Target, an MmcQ/YjbR family DNA-binding protein from Streptococcus: MKAQDKIEFCKEVGQSLPGAKVYFRDGWDCFYFDLEGKYFAMMGVDEDAYITLKNNPDKNEELRQVYSDVIRPGYYTSKKHWNSIDLHAEEITSNMLEQLIKESYNLVFATLTKKGIVCLKQMKL

Starting minibinder: SGEEMKIILKLLAEIRQIIAEAKFPEDYAEPFYVNLAQWLEENPDIEKTLKELIEFLKENKPMMKKIAKKVVKKRAKEAGGGGSN

Structure prediction before any mutation:
């Protein structure tokens, strides 16, 4: 499965999830998978096609050990809670991507019922 | 505590200044703030997290300026052209 096919597949999976919006931002050159103002995925396109997904820190570490050089600590995120996955890598299947996207969605969905540090979200003080 | 809040506010002001110095359009800074908010939820040591972000931004200032220039050029082209397409 080519990287472009995986990009379209990931968009379809993300768009199918309740309340999710998937949109592209020029300049960043990234698709954002948005759930009520939080991201559950960030997918860079072009030559370095990747998707960044949230998971438990132990799961993320296990994935990096099994898929070394294909799965790395997340870009622009908490390195414990996010991994970036190379979409060019043949060992990264659509079934695996679907499972990991849904896991990320569920983790972010669970945060919607708790108020985090609200004042920091409103940095326009 | 009040002292901890003063330190946090100072660190937040420094982040805002770094973003402003890169001349980042306000509406394109949203991904930074969304990511930061989620990062802080994930790492309860707020002071440490803000310091780590500041160091990351300082190390990646050329990348930030590159993104800002790309966005400014795109907007100038769209506004100046009036767009027949």
């Amino acid at each position: 499965m080519k990287a472009q096919d995986k990009i379209e597949f990931c968009k379809e999976v993300g768009q199918s999830l309740p309340g999710a919006k998937v949109y592209f931002r020029d300049g960043w050159d990234c698709f954002y998978f948005d759930l009520e103002g939080k991201y559950f995925a960030m997918m860079g396109v072009d030559e370095d096609a990747y998707i960044t997904l949230k998971n438990n820190p132990d799961k993320n570490e296990e994935l990096r050990q099994v898929y070394s050089d294909v799965i790395r600590p997340g870009y622009y995120t908490s390195k414990k809670h996010w991994n970036s996955i190379d979409l060019h890598a043949e060992e990264i299947t659509s079934n695996m991507l679907e499972q990991l996207i849904k896991e990320s969605y569920n983790l972010v969905f669970a945060t919607l019922t708790k108020k985090g540090i609200v004042c920091l979200k409103q940095m326009k003080l | 505590s009040g002292e901890e809040m003063k330190i946090i506010l100072k660190l937040l002001a420094e982040i805002r200044q770094i973003i402003a110095e890169a001349k980042f359009p306000e509406d394109y800074a949203e991904p930074f703030y969304v990511n930061l908010a989620q990062w802080l939820e994930e790492n309860p040591d707020i002071e440490k997290t803000l310091k780590e972000l500041i160091e990351f931004l300082k190390e990646n200032k050329p990348m930030m300026k590159k993104i800002a220039k790309k966005v400014v050029k795109k907007r100038a082209k769209e506004a100046g052209g009036g767009g027949s397409n």

All structures and effects on binding described here come from evaluating computer-modelled interfaces, and none is measured.

## Variant 1: P31M/N43S/K70N

In the binder, P31 on helix 2 nestles among the target's W28, Y32 and Y39, while N43, in a loop, grazes target S78 and H81. K70 on helix 3 lies against target G27 and forms a salt bridge with target D29.

The variant scores below the parent, which is kept. No reliable bound structure emerges. Methionine may be too long for proline's aromatic niche, and asparagine lacks lysine's charge, but the three effects cannot be separated.

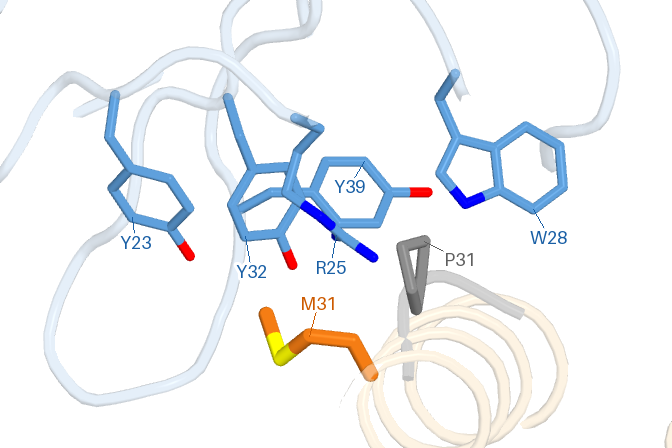
P31M near target Y23, R25, W28, Y32 and Y39, with the old side chain in gray, the new one in orange and target residues in blue. Each close-up shows one of several predicted models, with close polar atoms joined by dashes; the discussion ignores those that don't recur across predictions.

## Variant 2: D27E

Binder D27, on helix 2, has no consistent contact with the target. Glutamate keeps its charge and adds one methylene.

The mutation is predicted to be deleterious and is dropped. The model cannot settle on a binding mode, and the contacts do not explain why.

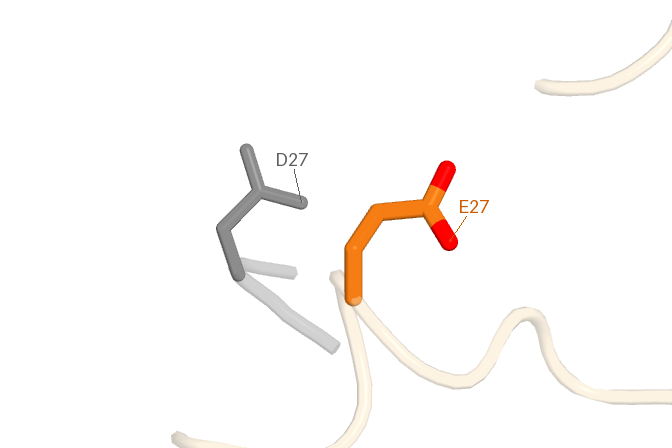
D27E, with no target residue close enough to be drawn.

## Variant 3: F24I/V34Q/A37S

The binder's loop residue F24 rests against target W28. On helix 2, V34 touches target Y39, while A37 has no regular partner.

By the model, this variant is less likely to bind, so the parent stays. Its placement is uncertain. Removing a ring beside the tryptophan or putting a polar amide against the tyrosine could weaken nonpolar contact, though neither change is tested alone.

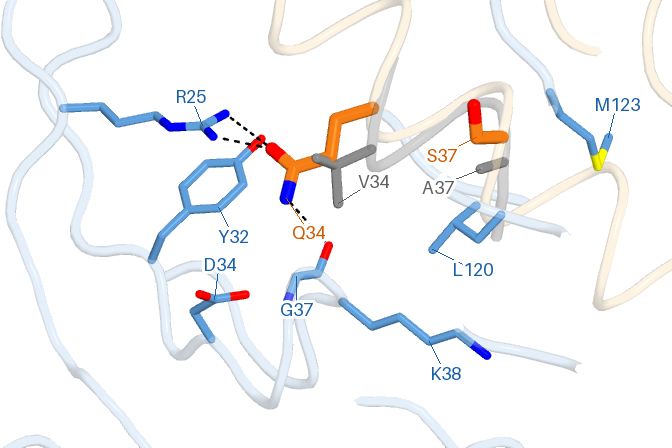
V34Q/A37S, with target residues including Y32, G37, K38 and M123.

## Variant 4: A22Y

A22, on binder helix 1, makes no lasting contact with the target. Tyrosine replaces its methyl group with a large aromatic side chain.

The variant underperforms in silico and is set aside. It yields no dependable complex. The ring might crowd the binder's own fold, but the interface offers no explanation.

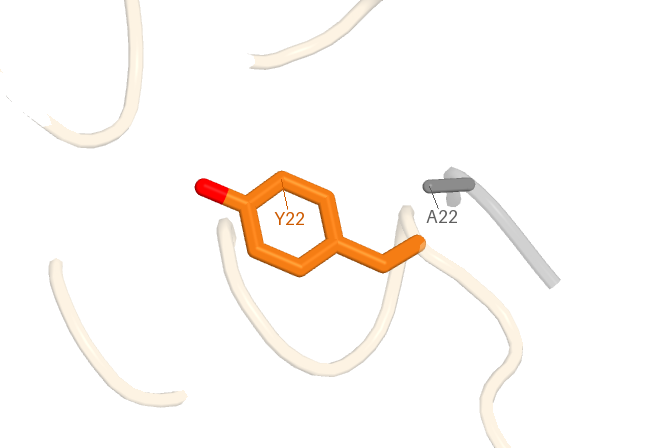
A22Y, with no target residue near enough to appear.

## Variant 5: L36N/F56M/K70R

L36 on binder helix 2 touches target M123, and F56 on helix 3 leans on target Y76. Binder K70 pairs with target D29.

This combination is expected to be a weaker binder than the parent and is not kept. Its docking is unresolved. Arginine preserves the positive charge, so the loss of leucine's hydrophobic surface or phenylalanine's ring may matter more, although arginine's different shape could also contribute.

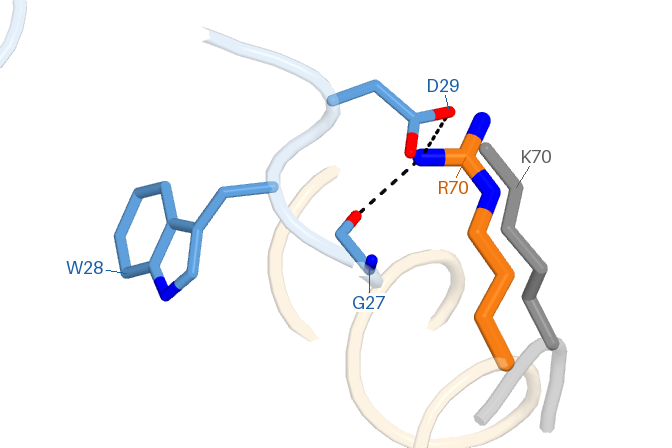
K70R beside target G27, W28 and D29.

## Variant 6: N43V

Binder N43 sits in the loop after helix 2, only brushing target S78 and H81.

Valine here is predicted to be deleterious, and asparagine stays. The variant has no well-defined position on the target. Such slight contacts explain little, but asparagine adopts turn conformations that many residues tolerate poorly, so its role may be to shape the loop.

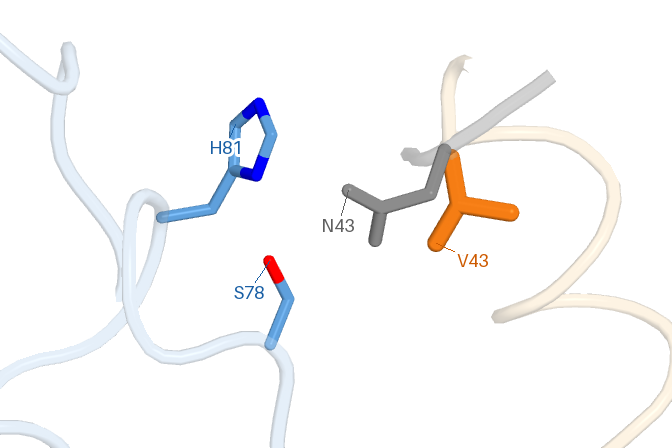
N43V near target S78 and H81, with the variant laid onto the parent's pose.

## Variant 7: E30Q/M63Q/K74E

E30 on binder helix 2 forms a salt bridge with target R25. On helix 3, M63 lies against target Y76, and K74 pairs with target D26.

The parent scores above this variant and is retained. The new contacts cannot be read reliably, but each mutation has a plausible cost. E30Q neutralizes a paired charge, M63Q makes a nonpolar contact polar, and K74E puts an acid near another acid.

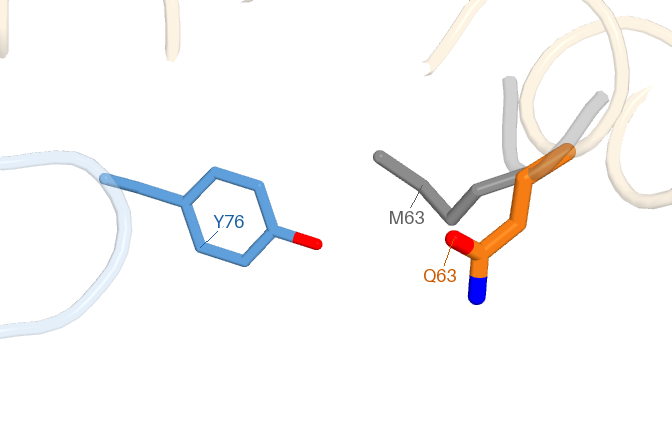
M63Q next to target Y76, with the variant superimposed on the parent's pose.

## Variant 8: N35L

N35, in the middle of binder helix 2, holds its polar amide against target Y39.

The mutation is predicted to be beneficial, and this variant becomes the parent. L35 keeps the contact with target Y39 and also reaches target M42, while binder Y28 stops packing against target W28. Leucine is about the size of asparagine but nonpolar, which probably suits a surface of tyrosine and methionine better. It also favors helices more strongly.

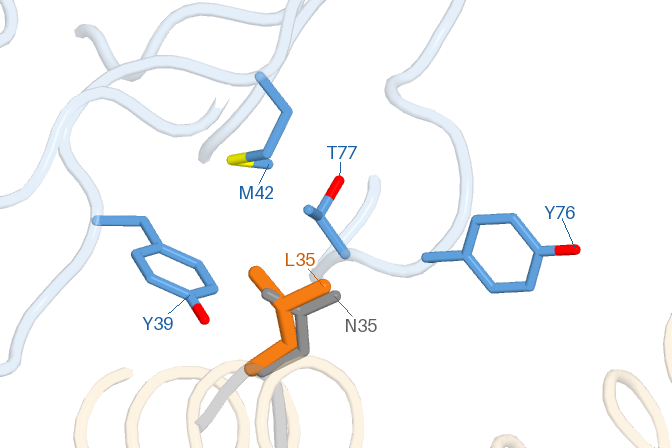
N35L among target Y39, M42, Y76 and T77.

## Variant 9: P31D/L40N/E42Y

In the new parent, binder P31 touches target R25, Y32 and Y39, and L40 on the same helix has no steady partner. E42, at the end of that helix, fits among target K54, H81 and W82, forming a salt bridge with the lysine and a hydrogen bond with the tryptophan.

The variant scores far below the parent and is discarded. No trustworthy complex is found. Tyrosine cannot reproduce glutamate's charge pairing, and aspartate may be costly to bury among aromatic rings, even with an arginine nearby. The blame cannot be assigned to one mutation.

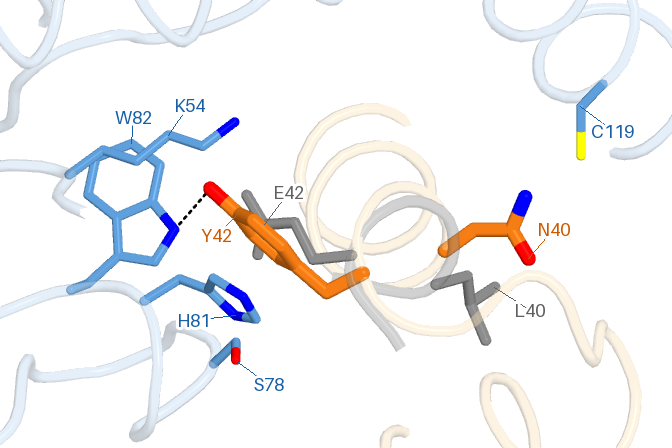
L40N/E42Y, with target residues including K54, S78, H81 and W82.

## Variant 10: N60H

N60, on binder helix 3, has no persistent contact with the target.

Histidine is predicted to be neutral, and the parent is unchanged. H60 finds no steady partner either, which fits the outcome. Elsewhere, binder P31 loses touch with target R25, and binder I67 with target G27, at no evident net cost.

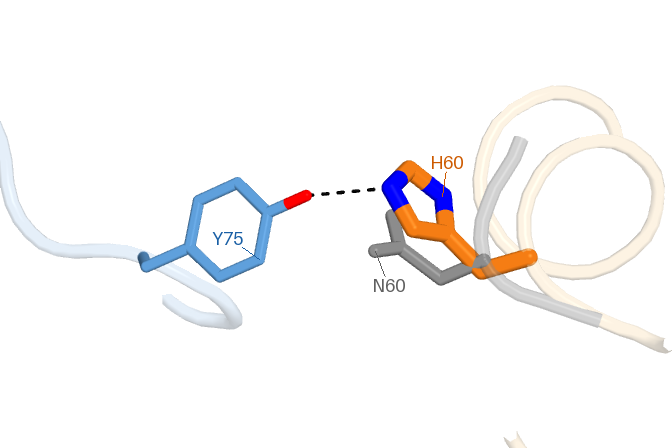
N60H near target Y75.

## Variant 11: P31F/W39I/E42M

Binder P31 sits against target R25, Y32 and Y39, and W39 on helix 2 spreads over the target loop of Y76, T77 and S78. Binder E42 makes its polar contacts with target K54 and W82.

By the model, the variant is much less likely to bind, and it is dropped. Its orientation is undetermined. Phenylalanine may overfill proline's site, isoleucine covers less surface than tryptophan, and methionine cannot form a salt bridge. A hydrophobic replacement probably helps only where its shape and neighbors suit it.

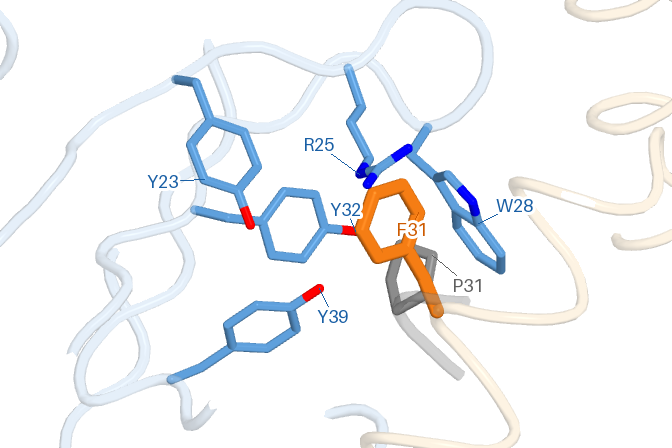
P31F among target R25, W28, Y32 and Y39, with the variant laid onto the parent's pose.

## Variant 12: R16L/N60H/V71Y

In the parent, neither R16 on binder helix 1 nor N60 on helix 3 contacts the target consistently. V71, farther along helix 3, only skims target G27.

This variant far outperforms the parent in silico and replaces it, with all three mutations carried forward. H60 now lies against target W28 and Y76 and forms a hydrogen bond with the latter's backbone. L16 and Y71 make no steady target contacts.

The surrounding interface shifts too. Binder D27 now touches target R25, binder F56 reaches target T77, and binder E59 hydrogen-bonds to the backbone of target Y76. Meanwhile, binder F24 leaves target W28, and binder W39 leaves target Y76 and T77.

Histidine suits its site because its ring can both meet aromatic neighbors and form hydrogen bonds. Yet N60H alone was neutral, so it cannot take sole credit. One or both of the other mutations may adjust the binder's helices so that H60 can engage.

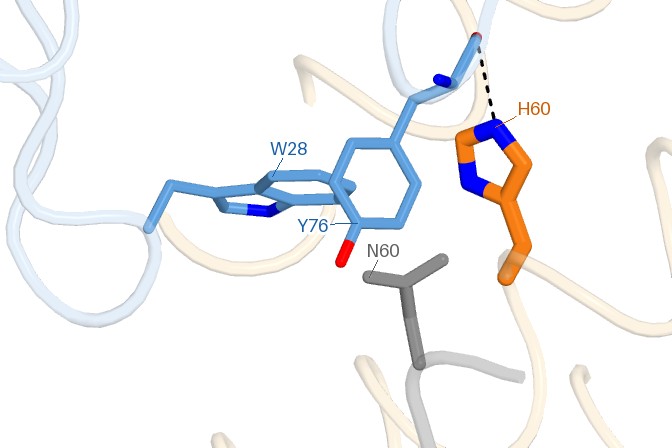
N60H beside target W28 and Y76, with the old binder laid onto the new pose.

## Variant 13: N43R/E59R/I67V

Binder N43 still has only glancing contact with target S78 and H81. On helix 3, E59 touches target Y76, bonds to its backbone and forms a salt bridge with target K79. Binder I67 covers target G27 and W28.

The variant is expected to be a much weaker binder, so the parent stands. The model gives no clear bound arrangement. E59R is a plausible cause, since it places a positive charge near the lysine, but the shorter valine and the altered loop may also contribute.

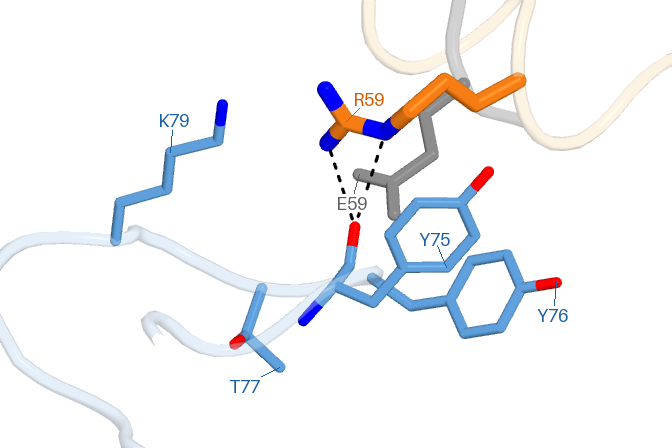
E59R near target Y75, Y76, T77 and K79.

## Variant 14: E30L

E30, early in binder helix 2, forms a salt bridge with target R25.

This single mutation is predicted to be strongly deleterious and is rejected. L30 makes only marginal contact with the arginine, and several of the parent's recent gains disappear: binder D27 leaves target R25, binder F56 leaves target T77, and binder E59 loses its bond to the target Y76 backbone. Binder F24 and W39 regain target W28 and T77, respectively, and binder N43 bonds to target S78, evidently without compensating.

The salt bridge probably helps hold the whole binder in position. Leucine, useful against a nonpolar patch at position 35, offers little to a charged partner.

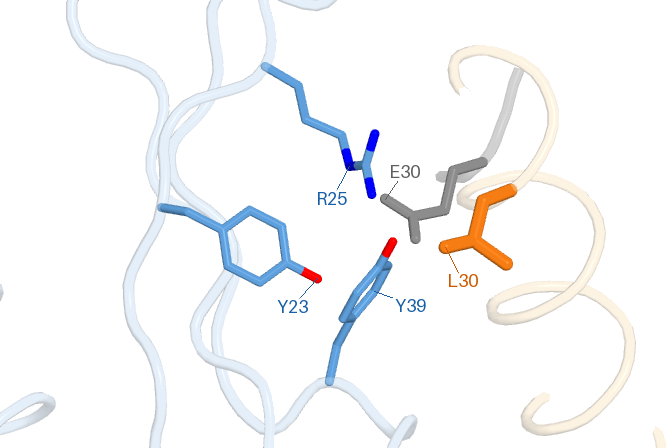
E30L with target Y23, R25 and Y39.

## Variant 15: L35V/E41R/K70E

Binder L35 rests on target Y39 and M42. E41 on helix 2 forms a salt bridge with target K38, as binder K70 does with target D29.

The variant scores well below the parent, a large drop, and is not adopted. It cannot be placed with confidence. Both charge reversals would turn attraction into repulsion, and valine may be too short to reach the methionine, though their separate shares are unknown.

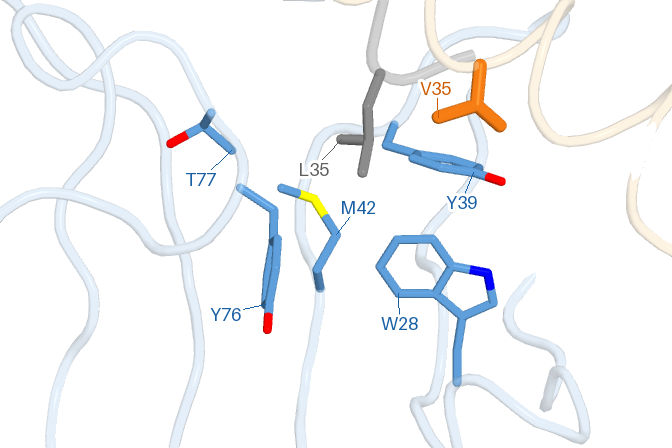
L35V near target W28, Y39, M42 and Y76, with the variant superimposed on the parent's pose.

## Variant 16: P31N/E59R/M63R

Binder P31 now contacts target R25, W28 and Y32. On helix 3, E59 engages target Y76 and K79, and M63 lies against target W28 and Y76.

In silico, the variant underperforms by a wide margin, and the parent is kept. No convincing complex forms. The arginines would put positive charge near a lysine and into a largely nonpolar contact, while asparagine would bring an amide into proline's niche. Any of these could be responsible.

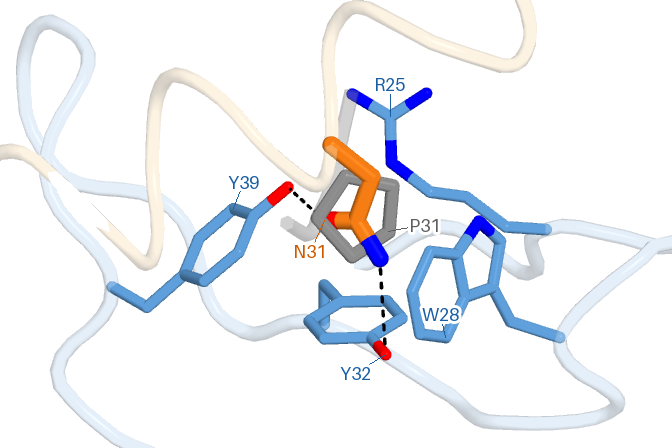
P31N among target R25, W28, Y32 and Y39.

## What the predictions favor

The best design is variant 12, which carries R16L/N35L/N60H/V71Y. It scores far above the starting binder, and its interface is modelled with confidence.

Its sequence: SGEEMKIILKLLAEILQIIAEAKFPEDYAEPFYVLLAQWLEENPDIEKTLKELIEFLKEHKPMMKKIAKKYVKKRAKEAGGGGSN

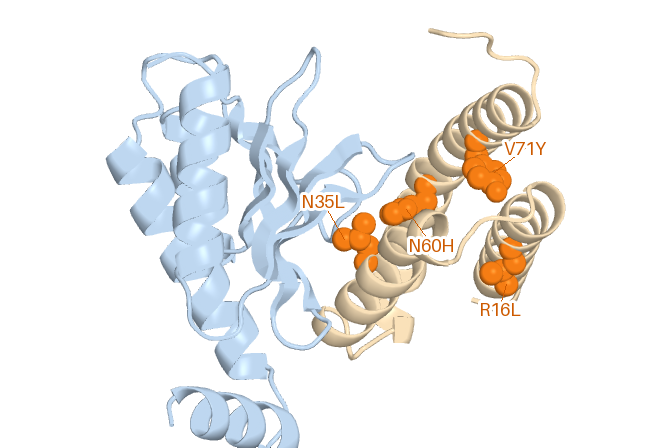
The final complex, with the target in pale blue, the binder in pale orange and the side chains that differ from the start as orange spheres.

The predictions favor nonpolar side chains against the target's aromatic surface. On binder helix 2, a compact P31 meets target W28 and Y32, V34 and L35 cover target Y39, and the leucine extends to target M42. On helix 3, F56, H60, M63, M64 and I67 gather around target W28 and Y76. Histidine adds a backbone hydrogen bond there, but it engages only when accompanied by R16L/V71Y.

Around this surface, the model favors complementary charges: acids at binder positions 30, 41, 42 and 59 for target R25, K38, K54 and K79, and a base at binder position 70 for target D29. The clearest single-mutation evidence supports glutamate at 30 and leucine at 35, while the other preferences rest on contacts and combined mutations.

The predictions argue against removing or reversing these charges, making the nonpolar contacts polar, or replacing binder P31, although that residue was never changed alone. Positions with little target contact also need care, since D27E, A22Y and N43V are each predicted to weaken binding.